The antibody Fv in this run covered a mostly helical patch on a DUF3168 domain-containing protein. Valine, leucine and glutamine side chains lined the helical face, with charged loops along one edge.

Target sequence: MIEIHLNTRLAPLVDGRLYPGVAPEGAAKPYLVYTVVSQPQSFTLSGPDGGGDANVQVTCWSDDHVEALQTAQALLEEATRSGAEGFGCAGAQRVPDDHDAGLYGIGWEFTLTPLE

Starting Fv: VH: QVQLQESGPGLVKPSETLSLTCTVSGGSKSFSIFFWGWIRQPPGKGLEWIGSIHSSGITNYNPSLKSRVTISVDTSKNQFSLKMNSMTAADTAVYYCARVLHLIIYGGGEHIVEFVSYWGQGTLVTVSS VL: QSALTQPPSVSGAPGQRVAISCTGSSALIGPNNEVHWYQQLPRTAPKLLIYGNSLRFSGVPDRFSGSQSGTSASLVITGLQPEDEADYFCQSFDNSLRALVFGTGTKVTVL

This is the structural model for those sequences.
Amino acid sequence: MIEIHLNTRLAPLVDGRLYPGVAPEGAAKPYLVYTVVSQPQSFTLSGPDGGGDANVQVTCWSDDHVEALQTAQALLEEATRSGAEGFGCAGAQRVPDDHDAGLYGIGWEFTLTPLE
Amino acid sequence: QVQLQESGPGLVKPSETLSLTCTVSGGSKSFSIFFWGWIRQPPGKGLEWIGSIHSSGITNYNPSLKSRVTISVDTSKNQFSLKMNSMTAADTAVYYCARVLHLIIYGGGEHIVEFVSYWGQGTLVTVSS
Amino acid sequence: QSALTQPPSVSGAPGQRVAISCTGSSALIGPNNEVHWYQQLPRTAPKLLIYGNSLRFSGVPDRFSGSQSGTSASLVITGLQPEDEADYFCQSFDNSLRALVFGTGTKVTVL
């Protein structure tokens, strides 16, 4: 589903270090963490139809602030790239920057449209 | 930490071509994300940006040097290089390689932010017969 | 011609405040042209001090601060210390030429 496409599209930016929800302790930097914030479902007589647009927050974490900034720029460019497989991007909003446990978090909330 | 190390000849004869290589270590997983640049400083003088390259091959050059400069990248070795033709005594300088941040700022008119986050130690290149 | 101008030198006694100006055209300093600052200690490579007008790079003491107003930027050093004796360069990006532009440089002397 959307998680498979997030991994295919975004993991190469960080050499596979894309994590759902929380990164493993000791993860190498930089890494990406994503959360599917919402994905509304509509229903047919046979059940859910696989959902509409997904709201996905993706945050880049690094102990180097400049590295976090550059990685977040690459994230924005890849997520919004026209004609890419798996999903399109209908919108992107910068989330508030974070600094926690010596790490800088810089990220986006994307509105992603699943593609056939 | 990212480390940048210049290598190449310290002496070049007039009219010959300078060839320098920068090896990036300690940040190999970040190599494809950043731009990488060359900057020079004549002895006792200021800094002059020569050009920058991204691992995709996108390249920008100082317009005053563009006709004789080529920058290239080898992502398999985490290396990038400078070739500068037709060297003269005026090209005697310390040459630095650099990690360059490149951001696109949206809203209120799109603009680009670039600055150097890390510098190599520099290598003196003397142009003399 | 696109240039960033700095005073050639400034000086101060230990503990004092010094300010370094960086001036340029509206193509080089303004709302869409952030200013960055580098310190170059004698016989060493430059290192990043301030980026994005006012953000301190990792490890830079808070006695260094940067600001930008109009077509001018300023680096301020408070509590001046002997190890601050160095050359200081501002830098911006010319969006039309896609080029990094460095200032003329300022030597800070600690008296």

All structures and binding effects here were computed, and none were measured. Numbering runs sequentially along each chain, without an antibody numbering scheme. Each round was built on and compared with the best design so far, called the reference.

## Round 1

Heavy Leu101Val/light Phe57Arg changed a CDR-H3 leucine resting on target Val66 and Gln70, and a CDR-L2 phenylalanine also touching Val66. With these substitutions, predicted binding was enhanced, and the variant became the reference.

Heavy Val101 gave up Gln70, but both new residues still met Val66, and light Arg57 added a salt bridge to target Asp64. That charge pairing probably helped, though neither substitution was tested alone.

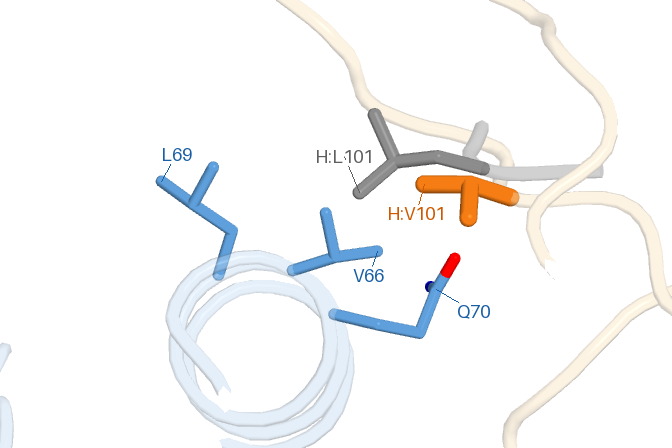
Heavy Leu101Val by target Val66, Leu69 and Gln70, with the old side chain gray, the new one orange and target residues blue. Each close-up shows one of several predicted models, with close polar atoms joined by dashes; the text follows the consensus of the predictions, so the two can differ.

## Round 2

In heavy Ser28Gln/light Tyr51Leu, the CDR-H1 serine had grazed target Glu67, while the framework tyrosine had hydrogen-bonded to target His65 and leaned on His65 and Val66. The variant was modelled as a weaker binder and was dropped.

Heavy Gln28 found no lasting partner, and light Leu51 kept only Val66. Leucine lacks both ring and hydroxyl, so losing His65 was a plausible cause.

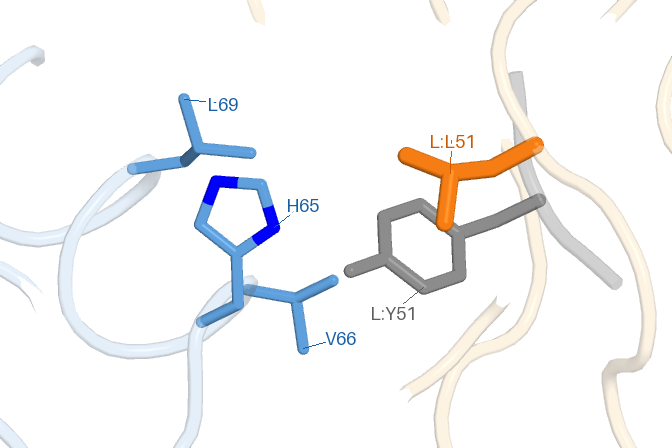
Light Tyr51Leu by target His65, Val66 and Leu69.

## Round 3

Heavy Leu103Val/heavy Tyr106Phe/light Tyr51Leu altered CDR-H3 contacts with target Leu69 and Gln73 (heavy 103) and Leu76 (heavy 106), plus the light tyrosine's hold on His65 and Val66. Predicted binding went down sharply.

The variant could not be placed reliably on the target, so the blame could not be divided.

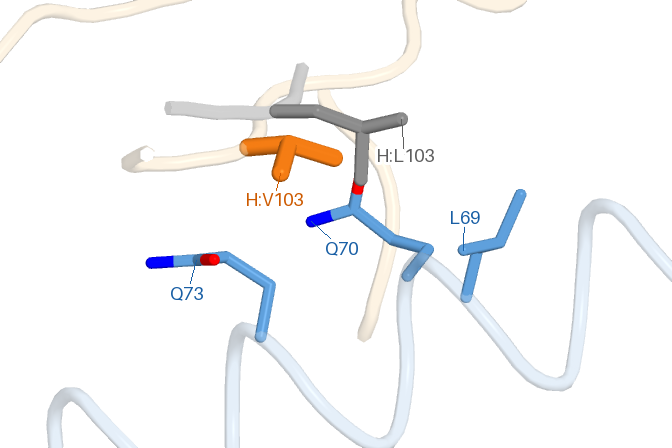
Heavy Leu103Val by target Leu69, Gln70 and Gln73.

## Round 4

Heavy Ile33Gly/Phe34Ser replaced CDR-H1 residues lying against target Gln70, with the isoleucine also reaching Thr71 and Ala74. The prediction was severely impaired binding.

No trustworthy complex emerged. Stripping two bulky hydrophobic side chains presumably left this stretch of helix uncovered.

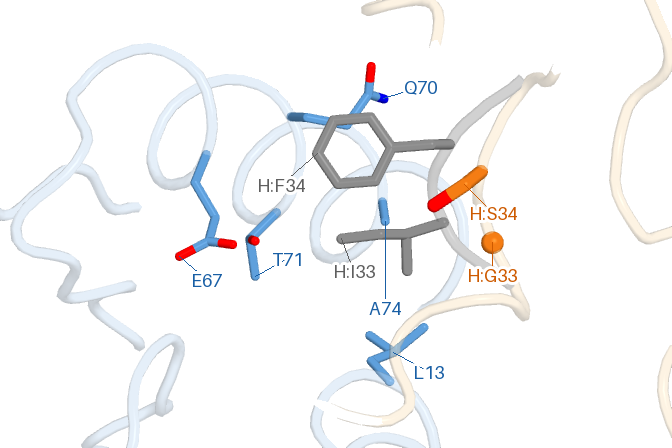
Heavy Ile33Gly/Phe34Ser laid onto the earlier design's pose, by target Leu13, Glu67, Gln70, Thr71 and Ala74.

## Round 5

Heavy Phe34Arg exchanged the ring on target Gln70 for a flexible, charged side chain. In its presence, modelled binding appeared diminished.

The arginine still touched Gln70, but heavy Ile33 traded target Gln70 and Thr71 for Leu13, and heavy Val101 left Val66. The ring may have helped seat its neighbours.

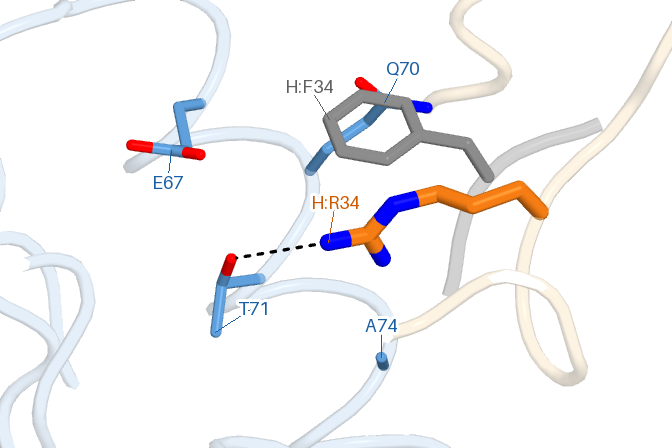
Heavy Phe34Arg by target Glu67, Gln70, Thr71 and Ala74.

## Round 6

Heavy Ser28Ala removed the hydroxyl from the serine skimming target Glu67. The variant was predicted to bind about as well as the reference, which stayed in place.

The alanine merely brushed target Arg17 and Lys29, suggesting that the hydroxyl contributed little at this stage.

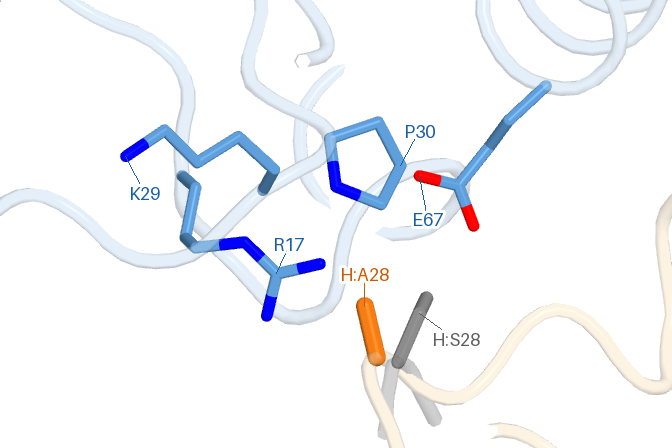
Heavy Ser28Ala by target Arg17, Lys29, Pro30 and Glu67.

## Round 7

Heavy Ser30Thr/Ile104Thr/Tyr118Asn changed a serine loosely adjoining target Leu13, Asp15, Arg17 and Pro30, an isoleucine whose backbone hydrogen-bonded to target Gln73, and a tyrosine just reaching target Asp64. Computed binding went up, and all three were carried forward.

Heavy Thr30 settled against Pro30, Thr104 kept the backbone bond, and Asn118 made no lasting contact. Heavy Val101 and light Arg57 both slipped off target Val66. Threonine's extra methyl could suit the proline ring, but its share of the gain was not isolated.

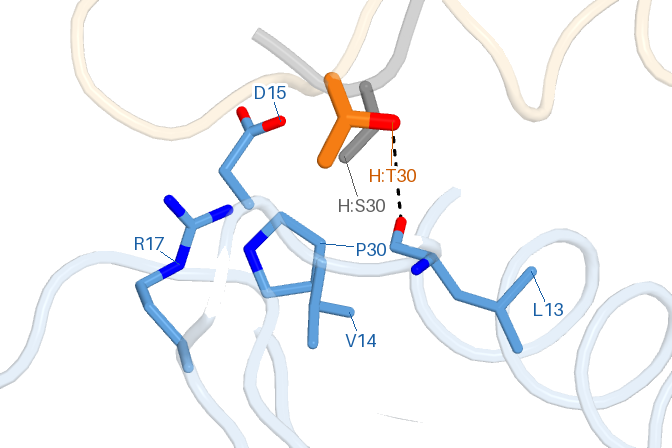
Heavy Ser30Thr by target Leu13, Val14, Asp15, Arg17 and Pro30.

## Round 8

Heavy Leu103Lys/heavy Ser117Arg/light Tyr51Leu replaced the leucine on target Leu69 and Gln73, a serine at the fringe of Val66, and the tyrosine on His65 and Val66. The model indicated greatly impaired binding.

It gave no dependable pose. Positive charges beside a largely nonpolar patch could have been costly, on top of losing the tyrosine.

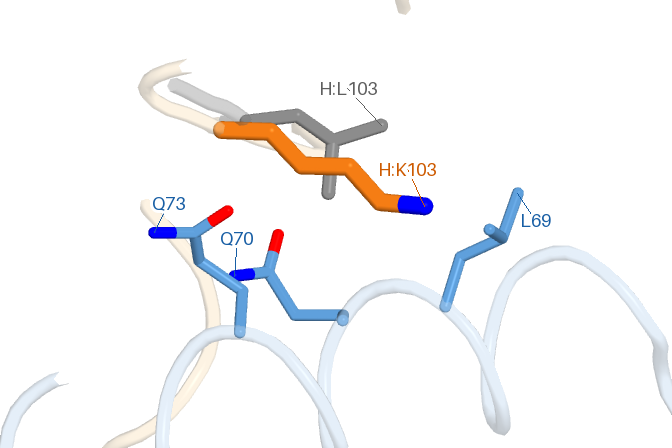
Heavy Leu103Lys laid onto the earlier design's pose, by target Leu69, Gln70 and Gln73.

## Round 9

Light Leu100Ala shortened a CDR-L3 residue that had no persistent contact with the target. Predicted binding was enhanced, making this the new reference.

The alanine did not engage the target either. However, heavy Val101 regained target Val66 and heavy Leu103 added Gln70, while heavy Arg99 lost a salt bridge to target Glu67. The effect looked indirect, perhaps a shift in how CDR-H3 sat.

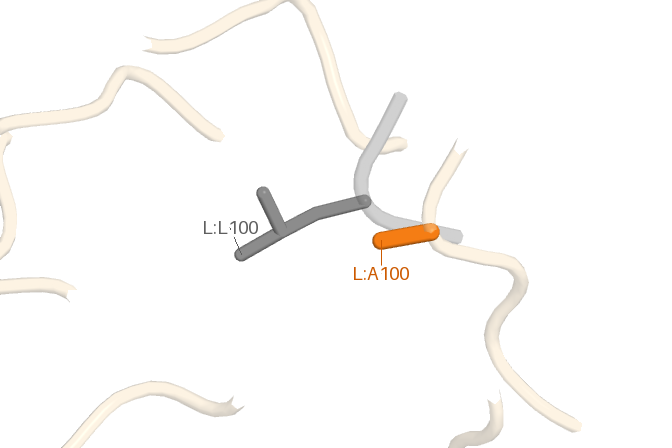
Light Leu100Ala, with no target residue near enough to draw.

## Round 10

Heavy Ser28Arg/heavy Phe34Arg/light Leu55Ser replaced a serine now hydrogen-bonded to the backbone of target Lys29, the ring on Glu67 and Gln70, and a CDR-L2 leucine grazing His65. This variant was modelled as a much weaker binder.

Its placement was too uncertain to read contacts. Heavy Phe34Arg had already fared poorly alone, and another arginine near target Arg17 and Lys29 might have added repulsion.

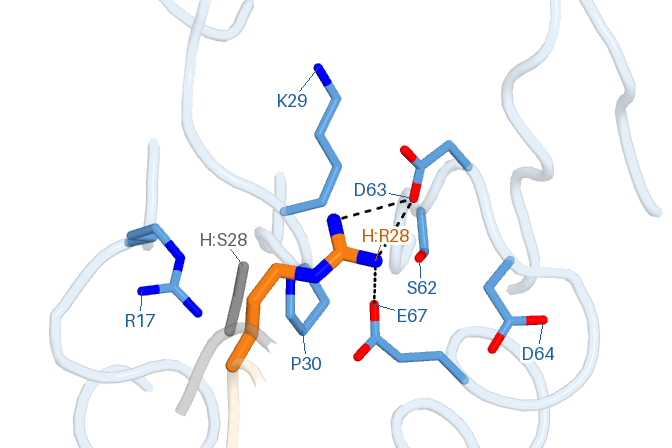
Heavy Ser28Arg by target Arg17, Lys29, Pro30, Asp64 and Glu67.

## Round 11

Heavy Leu103Ala trimmed the side chain spanning target Leu69, Gln70 and Gln73. Predicted binding fell steeply.

The alanine reached only Gln73, and heavy Lys29 ended up near the similarly charged target Arg17. Coming from a lone substitution, the drop implied that leucine's nonpolar reach across the helix mattered.

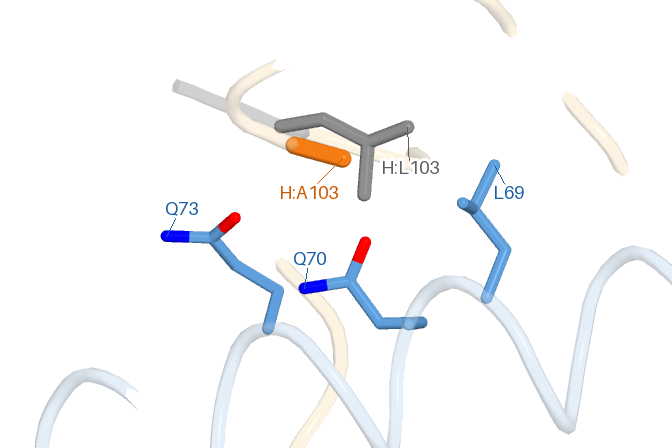
Heavy Leu103Ala by target Leu69, Gln70 and Gln73.

## Round 12

Heavy Leu103Ser put a small polar residue in place of the same leucine on target Leu69, Gln70 and Gln73. The model showed impaired binding, though less severely than with alanine.

The serine touched and hydrogen-bonded to Gln73, heavy Thr104 gained a bond there too, and heavy Ile105 met target Leu69 and Ala72. Meanwhile, heavy Val101 and Tyr106 lost target Val66 and Leu76, respectively. The new contacts apparently made up for only part of the missing leucine.

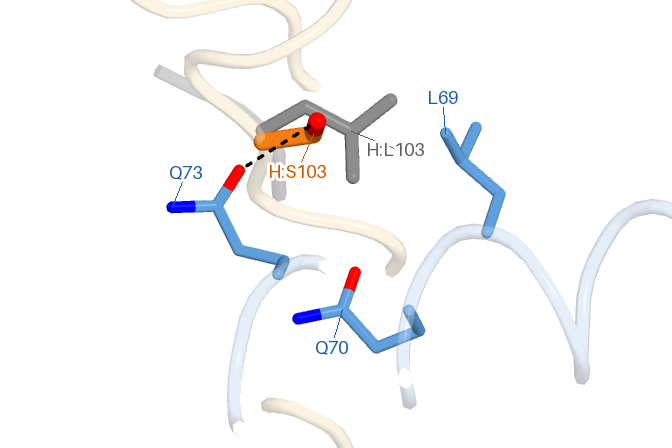
Heavy Leu103Ser by target Leu69, Gln70 and Gln73.

## Round 13

Heavy Ser28Trp/Phe34Thr/Val101Ser changed the residues meeting, in order, the backbone of target Lys29, Glu67 and Gln70, and Val66. With this set, modelled binding appeared greatly diminished.

No convincing binding mode was found. Added bulk at heavy 28 and reduced hydrophobic surface at the other positions were both possible causes.

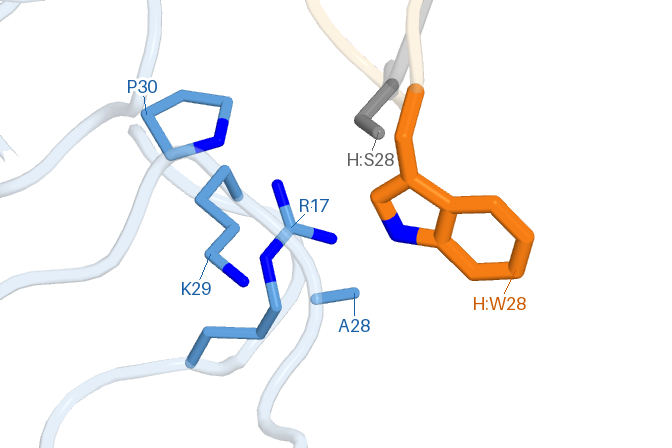
Heavy Ser28Trp by target Arg17, Ala28, Lys29 and Pro30.

## Round 14

Heavy Gly108Val added a side chain at a CDR-H3 position that did not steadily touch the target. The variant was predicted to be about equally effective and was not kept.

The valine also stayed clear. Heavy Tyr106 gained a hydrogen bond to target Glu77, without evident benefit.

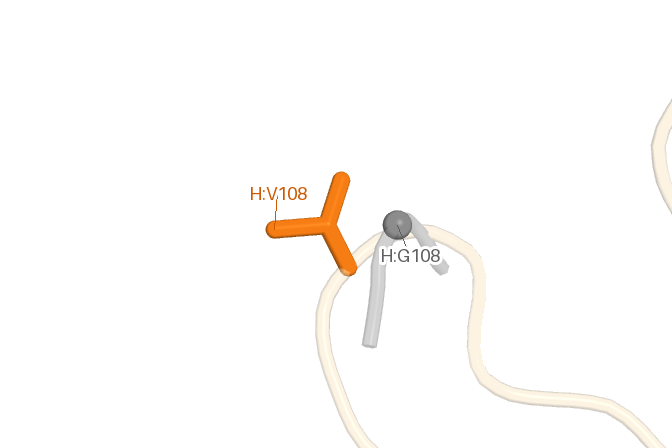
Heavy Gly108Val, with no target residue near enough to draw.

## Round 15

Heavy Glu114Tyr replaced another CDR-H3 residue lacking a regular target partner. Computed binding stayed roughly put, as did the reference.

The tyrosine found no partner either. Heavy Val101 lost target Val66, which suggested, as in round 7, that this particular contact was dispensable.

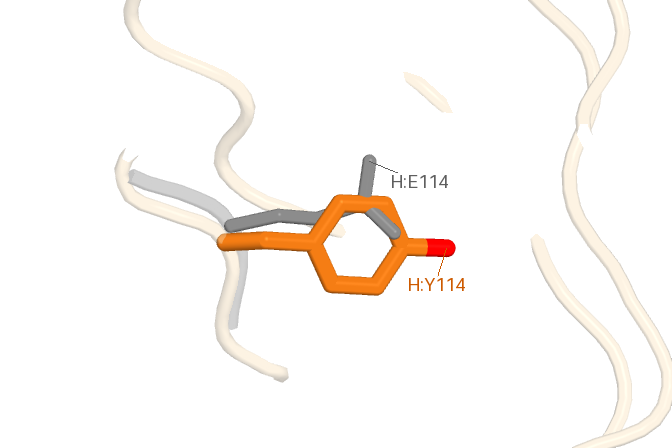
Heavy Glu114Tyr, with no target residue near enough to draw.

## Round 16

Heavy Lys29Val/Tyr106Phe changed a CDR-H1 lysine that now lay against target Asp15 and formed a salt bridge with it, and the tyrosine on target Leu76. The prediction was heavily impaired binding.

There was no reliable structure to inspect. Losing the charge pair was a candidate, but heavy Tyr106Phe also appeared in round 3 and could not be cleared.

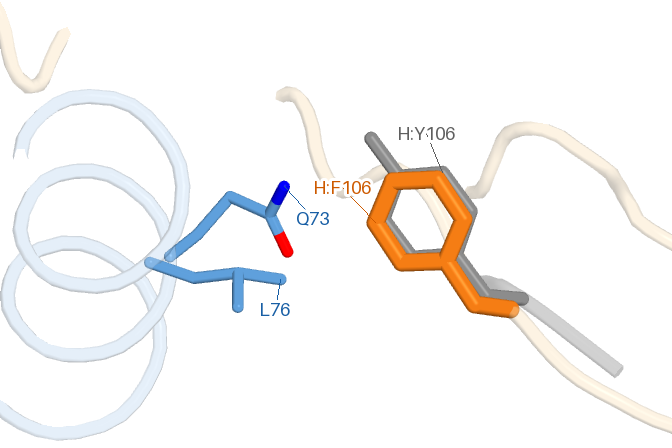
Heavy Tyr106Phe by target Gln73 and Leu76.

## Round 17

Heavy Lys29Asp/light Arg57Leu replaced the residues forming salt bridges with target Asp15 and Asp64, respectively. In their presence, predicted binding was diminished.

Heavy Asp29 sat against Asp15, pairing like charges, light Leu57 lost steady contact, and heavy Val101 left target Val66. The lost charge complementarity was the likely reason, though the two sites could not be separated.

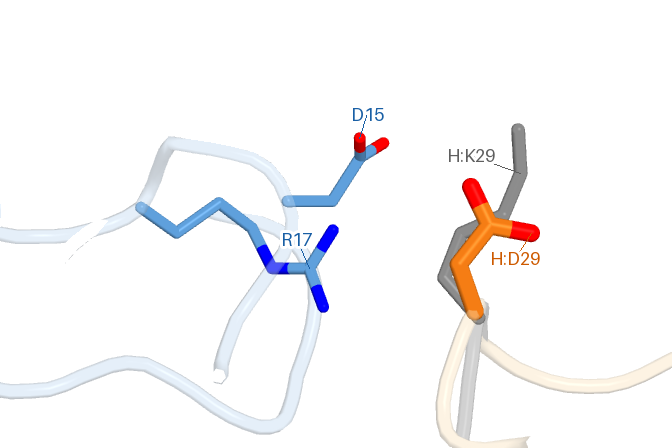
Heavy Lys29Asp by target Asp15 and Arg17.

## The resulting design

The round 9 design was the best overall, carrying heavy Ser30Thr/Leu101Val/Ile104Thr/Tyr118Asn and light Phe57Arg/Leu100Ala. It was predicted to bind far better than the starting Fv, with a confidently modelled interface.

Final Fv: VH: QVQLQESGPGLVKPSETLSLTCTVSGGSKTFSIFFWGWIRQPPGKGLEWIGSIHSSGITNYNPSLKSRVTISVDTSKNQFSLKMNSMTAADTAVYYCARVVHLTIYGGGEHIVEFVSNWGQGTLVTVSS VL: QSALTQPPSVSGAPGQRVAISCTGSSALIGPNNEVHWYQQLPRTAPKLLIYGNSLRRSGVPDRFSGSQSGTSASLVITGLQPEDEADYFCQSFDNSLRAAVFGTGTKVTVL

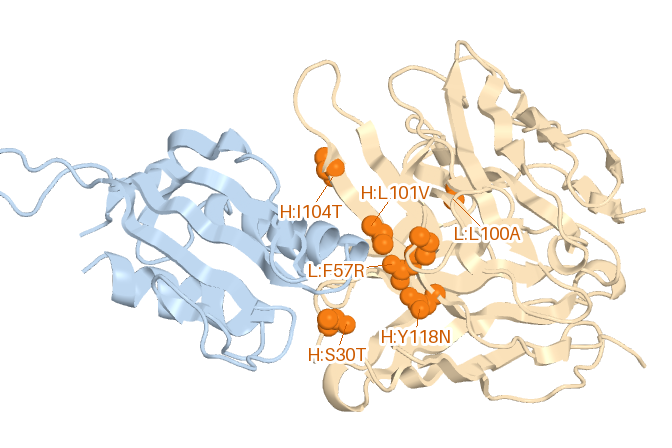
The whole final complex, with the target pale blue, the binder pale orange and side chains differing from the start as orange spheres.

The predictions favored substantial hydrophobic side chains along the target's helix. The clearest cases were leucine at heavy 103, across target Leu69, Gln70 and Gln73, and phenylalanine at heavy 34, on Glu67 and Gln70. Heavy Ile33 covered target Thr71 and Ala74, heavy Tyr106 covered Leu76, and heavy Val101 and Phe115 met Val66. The backbones of heavy His102 and Thr104 hydrogen-bonded to target Gln70 and Gln73.

Around the rim, where the evidence came mostly from combined substitutions, the predictions favored positive partners for the target's aspartates: heavy Lys29 for Asp15, and heavy Arg99 and light Arg57 for Asp64. They also favored light Tyr51 against target His65, threonine at heavy 30 beside Pro30, and a small residue at heavy 28. Away from the interface, alanine was preferred to leucine at light 100. The changes to avoid, by these predictions, were shrinking heavy 103, putting arginine at heavy 34, stripping heavy 33 and 34 together, and placing an acid opposite target Asp15.